Mutations in an antibody Fv against a Paenibacillus FeS cluster biogenesis protein

The target was an FeS cluster biogenesis domain-containing protein from Paenibacillus: MYIHLTDAAAERLSSYDLAEGERFRLVYDAEGCGCAVSGVAALWLTNAPESDEREAQTNVGNVSIAYLQRHEVFFEDRLRLDYNPERRAFRLSSNGQIYGNGIDVIDRRAALRTPADAPR

The starting Fv, numbered sequentially along each chain, was: VH: EVQLVQSGAEVKKPGASVKVSCKASGYTFLLYDIHWVRQAPGQGLEWIGGINTVFDVPIYRRKFQGRVTMTADTSTSTVYMELSSLRSEDTAVYYCARRHKRAFDYWGQGTLVTVSS VL: DVQVTQSPSSLSASVGDRVTITCRSSQSTDNEWGPNSLSWYLHKPGKAPQLLIYEISKRASGVPDRFSGSGSGTDFTLTISSLQPEDFATYYCMQAYDLVYTFGQGTKVEIK

Here is the predicted structure of the unmutated complex.
């Protein structure tokens, strides 16, 4: 999986002070329906490793985005991540489709951390 | 066997709306987008828009934005395209198509929409 | 908006001929969003379009090897190495770029 970050997206993700073991993860989130009929694209801030976690390739060296191999089927092989400062939200797309227009970073870190790490 | 089966032909007056359905079968509906393409008499193929069935997010060609609405019903594996404020130049065969690898690999049989007074 | 122009608009050919159709886009995508997403379709009256080539040069399942695609940047070519009776049709290229799908105007291949 390759993710092209715009300058705005890279700047926004770089503004987080990540501790060791913390990372951004692109996920397919199917919460709310037991049948998993549809879901949303989300960016998780996480410190919990997963056995099928893989690193996406990006156009910038100072930002890392992980994904889960089991979610890869829901996305294309080449994606673009943009950030709108006015809406404070990301857009994930490819050349052919939009995956989400109002994506925010969702803090999924374990309870051993303080809730003060929300970004701006 | 992948199939896209569209609703039947329609005759409409100018200013009306039309809603065309596209029922998918033979594959996992949520893994593929559905797009709509039309061909007016004597004209080439024209892309209208598409819908991401996984995330329920449509994209529209700008010329149709404000007149077209695309929806997906995952419980019936059906996509709908509604085109409003119909004009005579909207007379065309309307196709749904499945997107895979940035191309349209399977197509519906087409739906003739005729707009006449 | 991206413009996609095919050449020629029509041609007459005989069975066994080599046929070349070109497609030119006003926009290259190779440097910013990755590889250009260009595909080729065959369309006969009264039938749905059929995918021939995707991602510039890859044949779709069941498409004979007489069909080949090539190109880069803004210029692309569909070649039919030996035209068969079933190949008389209208051919379209399509580019997917920045959330827009744009078809060329079509090339009608007729029997001579």

All structures and effects on binding were computed, and none was measured.

Step 1. When it came to heavy-chain p.Val54Gly, in CDR-H2, predicted binding got much better. Valine had rested against target Tyr28 and Phe74. Glycine gave up that packing, kept the backbone hydrogen bond to target Gly39 and added one to Tyr28, while heavy-chain Thr53 and Thr74 gained hydrogen bonds to target Ser38 and Ala36, respectively. Removing the side chain probably let the loop settle closer. This variant became the template, the best design so far, on which further mutations were made and judged.

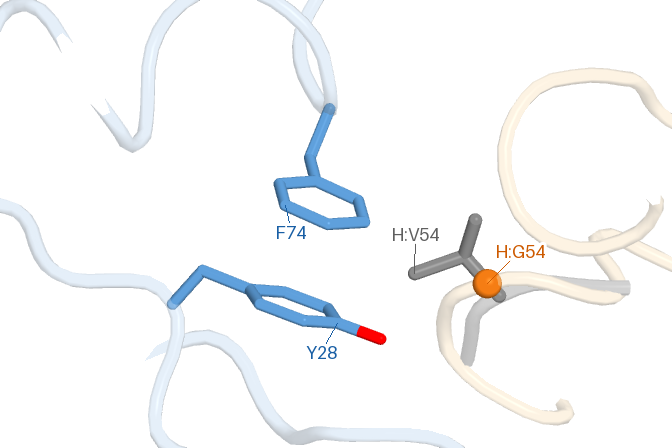
Heavy-chain p.Val54Gly, with the old side chain in gray, the new residue in orange, and target Tyr28 and Phe74 in blue. Throughout, dashed lines are the polar contacts of just the one model drawn; the text goes by what most predictions agree on, which may be fewer bonds.

Step 2. The variant with heavy-chain p.Phe55Thr in CDR-H2 and light-chain p.Gly34Met in CDR-L1 was predicted to be a far weaker binder than the template. Phenylalanine had filled a hydrophobic patch of target Tyr28, Val40, Ala41, Phe74, Phe75 and Tyr99, and the glycine backbone had bonded to target Asn95. The variant could not be placed reliably, so its contacts were unknown. Losing the ring was a plausible cause, though the methionine may have contributed.

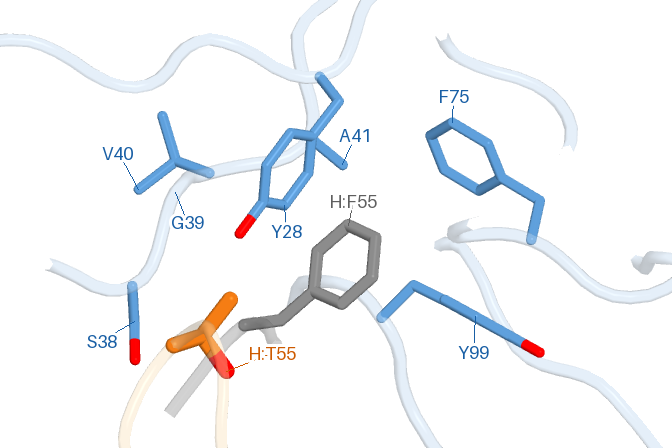
Heavy-chain p.Phe55Thr, overlaid on the template's pose, near target Tyr28, Val40, Phe75 and Tyr99.

Step 3. With light-chain p.Ala96Val, in CDR-L3, the binder was expected to grip the target better. Alanine had made no consistent contact, whereas valine just reached target Asn95 and Gly96. Such light contact explained little, although the extra bulk may have filled a gap or steadied CDR-L3. This became the template.

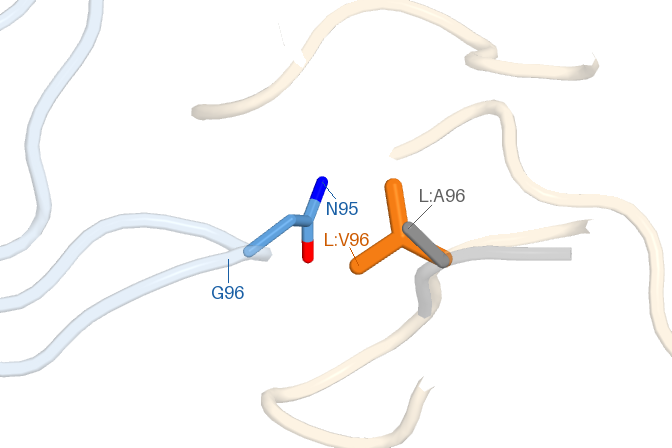
Light-chain p.Ala96Val beside target Asn95 and Gly96.

Step 4. After light-chain p.Asp98Ser, in CDR-L3, the modelled binder held on about as tightly as the template. Either residue bonded to target Asn95 through its backbone, which likely made the side chain secondary. Light-chain Val96 gained a hydrogen bond to that asparagine as light-chain Asn31 lost one. The template was kept.

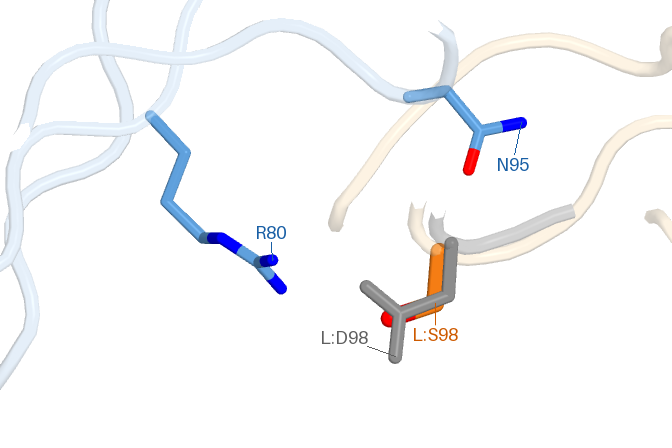
Light-chain p.Asp98Ser with target Arg80 and Asn95.

Step 5. Heavy-chain p.Leu30Val in CDR-H1 and p.Ile59Val in CDR-H2, assessed together, gave a loss in predicted affinity. Leu30 had grazed target Tyr28, Val37, Ser38 and Phe74, and valine reached only Val37 and Phe74. At position 59, the shorter side chain kept target Ile98 but lost Gln97. Both mutations trimmed the contact surface, so either could have been responsible, and neither was retained.

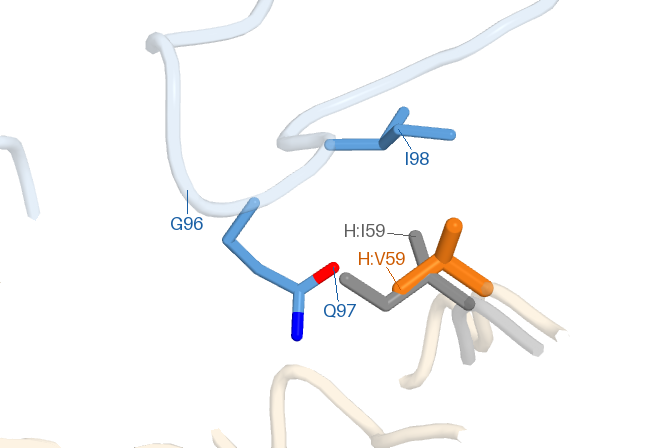
Heavy-chain p.Ile59Val with target Gly96, Gln97 and Ile98.

Step 6. Heavy-chain p.Leu30Asn in CDR-H1 and light-chain p.Trp33Tyr in CDR-L1 took computed binding down from the template. Asparagine still brushed target Tyr28, Val37 and Phe74, but offered a polar group to largely nonpolar neighbours. Tryptophan had lain against target His4 and Arg80; tyrosine kept Arg80 and exchanged His4 for Ser94 and Asn95. Another setback involving heavy-chain Leu30 suggested that it mattered, though it was never changed alone. The pair was dropped.

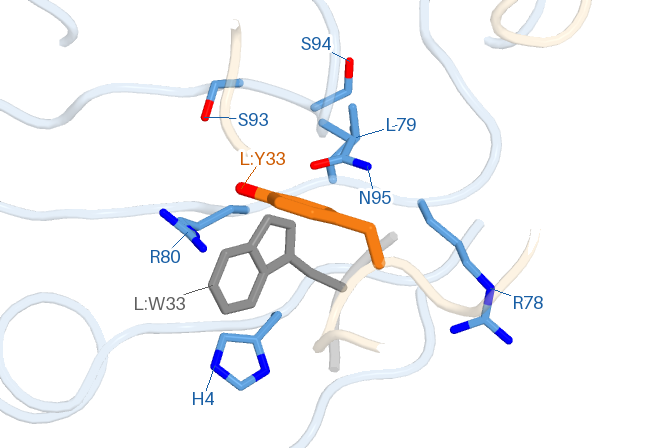
Light-chain p.Trp33Tyr among target His4, Arg80, Ser94 and Asn95.

Step 7. As for light-chain p.Thr29Gln and p.Trp33Met, both in CDR-L1, predicted binding stayed where it was. Glutamine lost threonine's faint contact with target Asn95. Methionine left target His4 and lay along Leu79, Arg80, Ser94 and Asn95. Light-chain Glu32 gained a salt bridge to target Arg80, while light-chain Asn31 lost its bond to Asn95. These exchanges may have cancelled out, and the template stood.

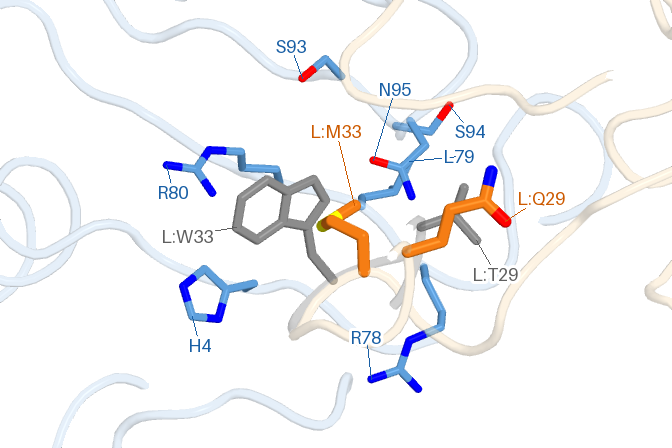
Light-chain p.Trp33Met and p.Thr29Gln with target His4, Leu79, Arg80 and Asn95.

Step 8. The heavy-chain p.Gly54Ile variant, in CDR-H2, was a weaker predicted binder than the template. Isoleucine pressed against target Tyr28 and Phe74, as valine once had, but the backbone bonds to target Tyr28 and Gly39 disappeared, and heavy-chain Phe55 lost contact with Phe74. A branched side chain here apparently obstructed a close backbone approach that was worth more than its packing. Glycine stayed.

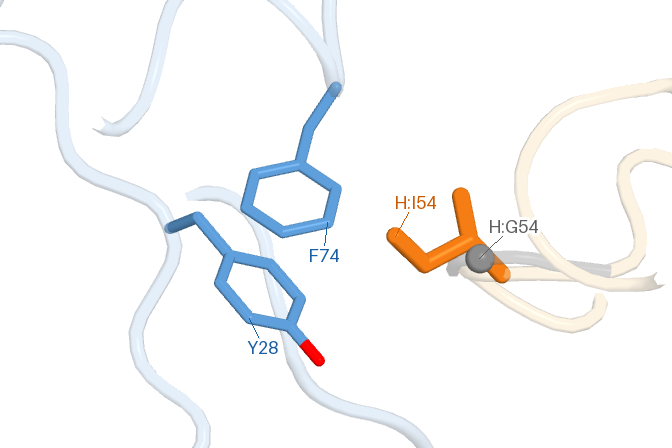
Heavy-chain p.Gly54Ile beside target Tyr28 and Phe74.

Step 9. With light-chain p.Gly34Lys, in CDR-L1, the modelled grip was about the same. Glycine had only skimmed target Arg78 and Asn95 in this template, and lysine rested against Asn95. Nearby, light-chain Trp33 gained target Tyr2, light-chain Glu32 lost target His4, and light-chain Val96 replaced Asn31 in bonding to target Asn95. There seemed to be room for a long side chain but no reward, and lysine was not adopted.

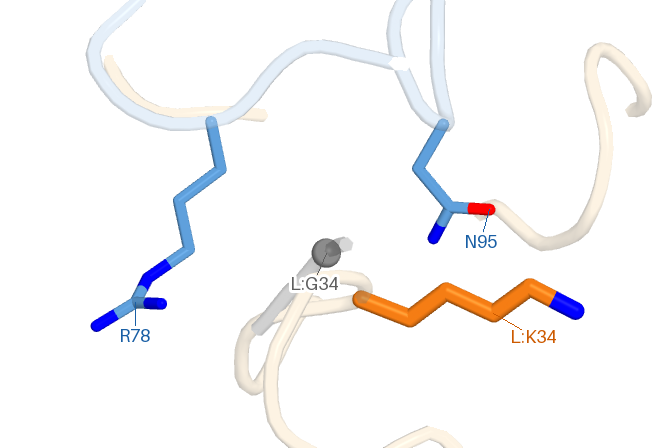
Light-chain p.Gly34Lys with target Arg78 and Asn95.

Step 10. After light-chain p.Leu99Asp, in CDR-L3, the binder was predicted to hold on far more loosely. Leucine had made a backbone-to-backbone hydrogen bond with target Asn95 and covered Gly96, Gln97 and Ile98. Aspartate found no lasting contact, the binder shifted, and other interactions went, including the salt bridge from heavy-chain Arg102 to target Asp77. The cost of burying a charge in place of leucine was the likely reason. The template was unchanged.

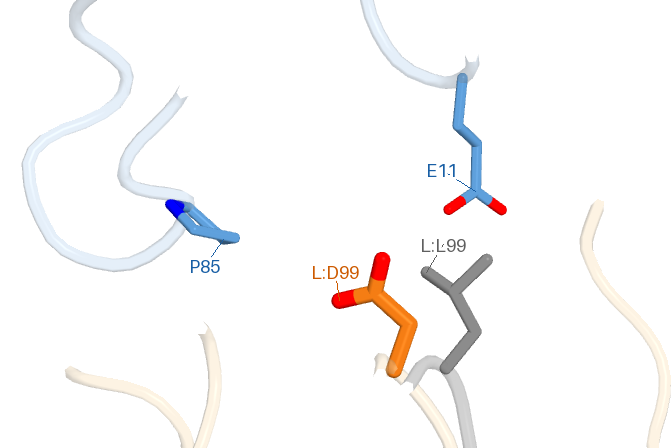
Light-chain p.Leu99Asp, with the template overlaid on the variant's pose, and target Glu11 and Pro85.

Step 11. Light-chain p.Tyr97Arg and p.Asp98Glu, evaluated together in CDR-L3, gave essentially no change in computed affinity. Arginine, like tyrosine, hardly met target Asn95, and glutamate preserved the backbone bond to it. Light-chain Glu32 lost a backbone bond to target Arg78 without evident cost. Neither mutated side chain appeared central, and the pair was set aside.

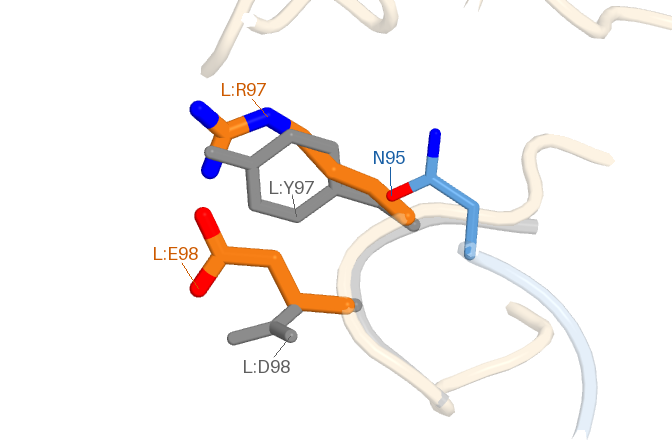
Light-chain p.Asp98Glu and p.Tyr97Arg around target Asn95.

Step 12. Heavy-chain p.Ile51Val in CDR-H2 and light-chain p.Tyr101Met in CDR-L3 lowered predicted binding relative to the template. Valine lost isoleucine's marginal contact with target Gln97. Methionine still lay against target Gly96 but lacked tyrosine's hydrogen bond to its backbone. That bond seemed the likelier cause, although the mutations were not separated. Both were discarded.

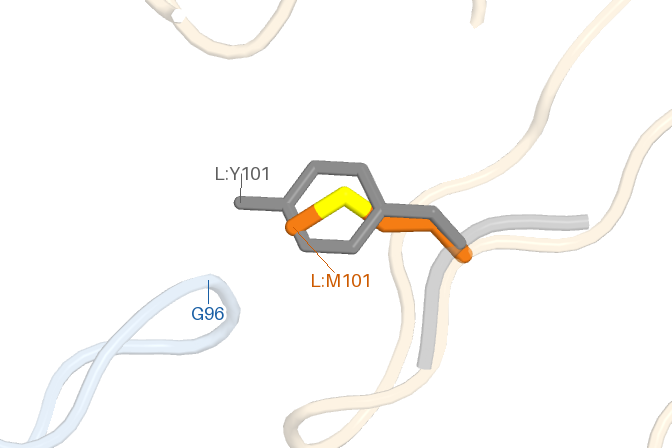
Light-chain p.Tyr101Met beside target Gly96.

Step 13. When it came to heavy-chain p.Arg102Asp in CDR-H3 and light-chain p.Pro35Lys in CDR-L1, predicted binding got better. Aspartate traded arginine's salt bridge with target Asp77 for a hydrogen bond to target Asn95, and sat near the like-charged target Glu76, so its charge contacts did not explain the gain. Lysine gave up proline's packing against target Arg78 and lightly met Glu76 and Asn95. CDR-L1 also lost its contacts with target His4 and the bond from light-chain Asn31, but light-chain Glu32 formed a salt bridge with target Arg80, and light-chain Trp33 gained a backbone bond to target Arg78 and contact with Leu79. That rearrangement may have outweighed the losses, though neither mutation could be credited alone. Both entered the template.

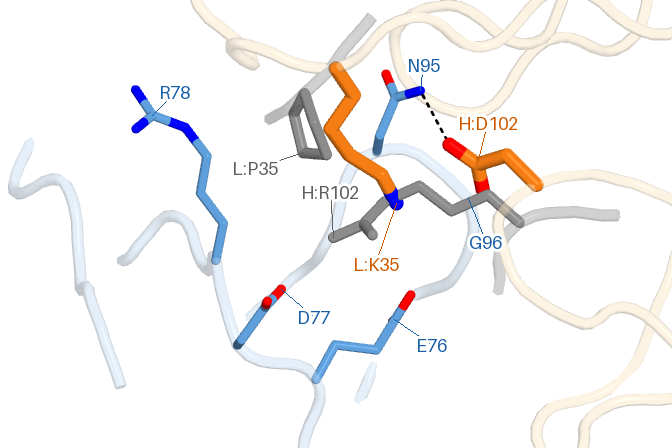
Heavy-chain p.Arg102Asp and light-chain p.Pro35Lys with target Glu76, Asp77, Arg78 and Asn95.

Step 14. The light-chain p.Leu99Glu variant, in CDR-L3, was modelled as a much weaker binder than the template. Of leucine's contacts along target Asn95 to Ile98, only a glancing one with Ile98 remained. The binder moved, and heavy-chain Asn52 and Arg99 lost their packing against target Gln97. As with aspartate, an acidic group seemed poorly suited to this site, even with longer reach. Leucine stayed.

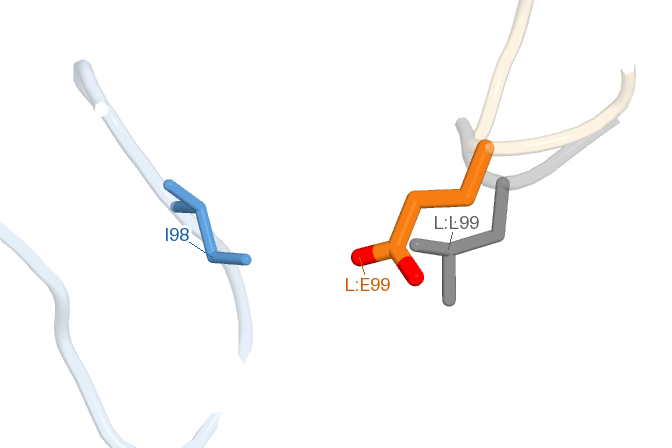
Light-chain p.Leu99Glu, with the template overlaid on the variant's pose, and target Ile98.

Step 15. With heavy-chain p.Phe55Gln, in CDR-H2, the binder was expected to grip the target worse. Glutamine retained target Tyr28, Val40 and Tyr99 but lost Ala41, Phe74 and Phe75. A flexible polar side chain presumably filled this hydrophobic patch less well than a ring, consistent with the earlier variant containing threonine. The mutation was not kept.

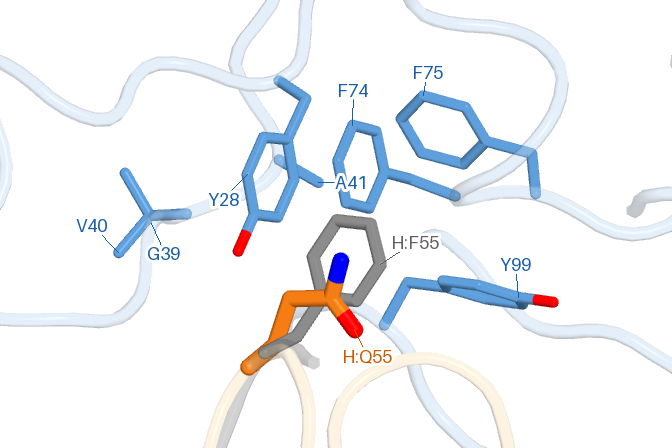
Heavy-chain p.Phe55Gln among target Tyr28, Val40, Ala41, Phe74, Phe75 and Tyr99.

The best design overall was the template from step 13, carrying heavy-chain p.Val54Gly and p.Arg102Asp with light-chain p.Pro35Lys and p.Ala96Val. Its predicted binding was far better than that of the starting Fv.

Its sequence was: VH: EVQLVQSGAEVKKPGASVKVSCKASGYTFLLYDIHWVRQAPGQGLEWIGGINTGFDVPIYRRKFQGRVTMTADTSTSTVYMELSSLRSEDTAVYYCARRHKDAFDYWGQGTLVTVSS VL: DVQVTQSPSSLSASVGDRVTITCRSSQSTDNEWGKNSLSWYLHKPGKAPQLLIYEISKRASGVPDRFSGSGSGTDFTLTISSLQPEDFATYYCMQVYDLVYTFGQGTKVEIK

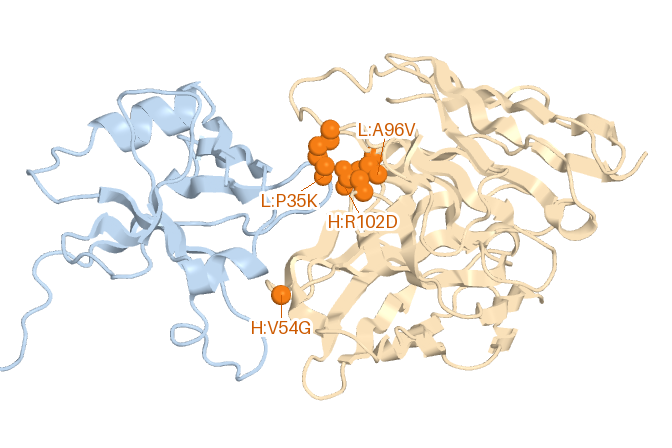
The whole final complex, with the target in pale blue, the binder in pale orange and side chains that differ from the start as orange spheres.

What did this target want from a binder? In the heavy chain, the predictions favored glycine at 54, with its backbone bonded to target Tyr28 and Gly39, beside an aromatic phenylalanine at 55 in the hydrophobic patch. Along the target loop from Asn95 to Ile98, they favored nonpolar light-chain Leu99 and Val96, and probably the hydrogen-bonding Tyr101. Heavy-chain Asn52 also bonded to that loop, and salt bridges joined heavy-chain Arg99 to target Glu76 and light-chain Glu32 and Asp98 to target Arg80. Heavy-chain Asp102 and light-chain Lys35 were supported only as a pair, while light-chain positions 29, 33, 34, 97 and 98 each tolerated some change. The predictions argued against branched bulk at heavy-chain 54, polar replacements at heavy-chain 55, acidic residues at light-chain 99 and, less certainly, reduced hydrophobic contact at heavy-chain 30 and 59.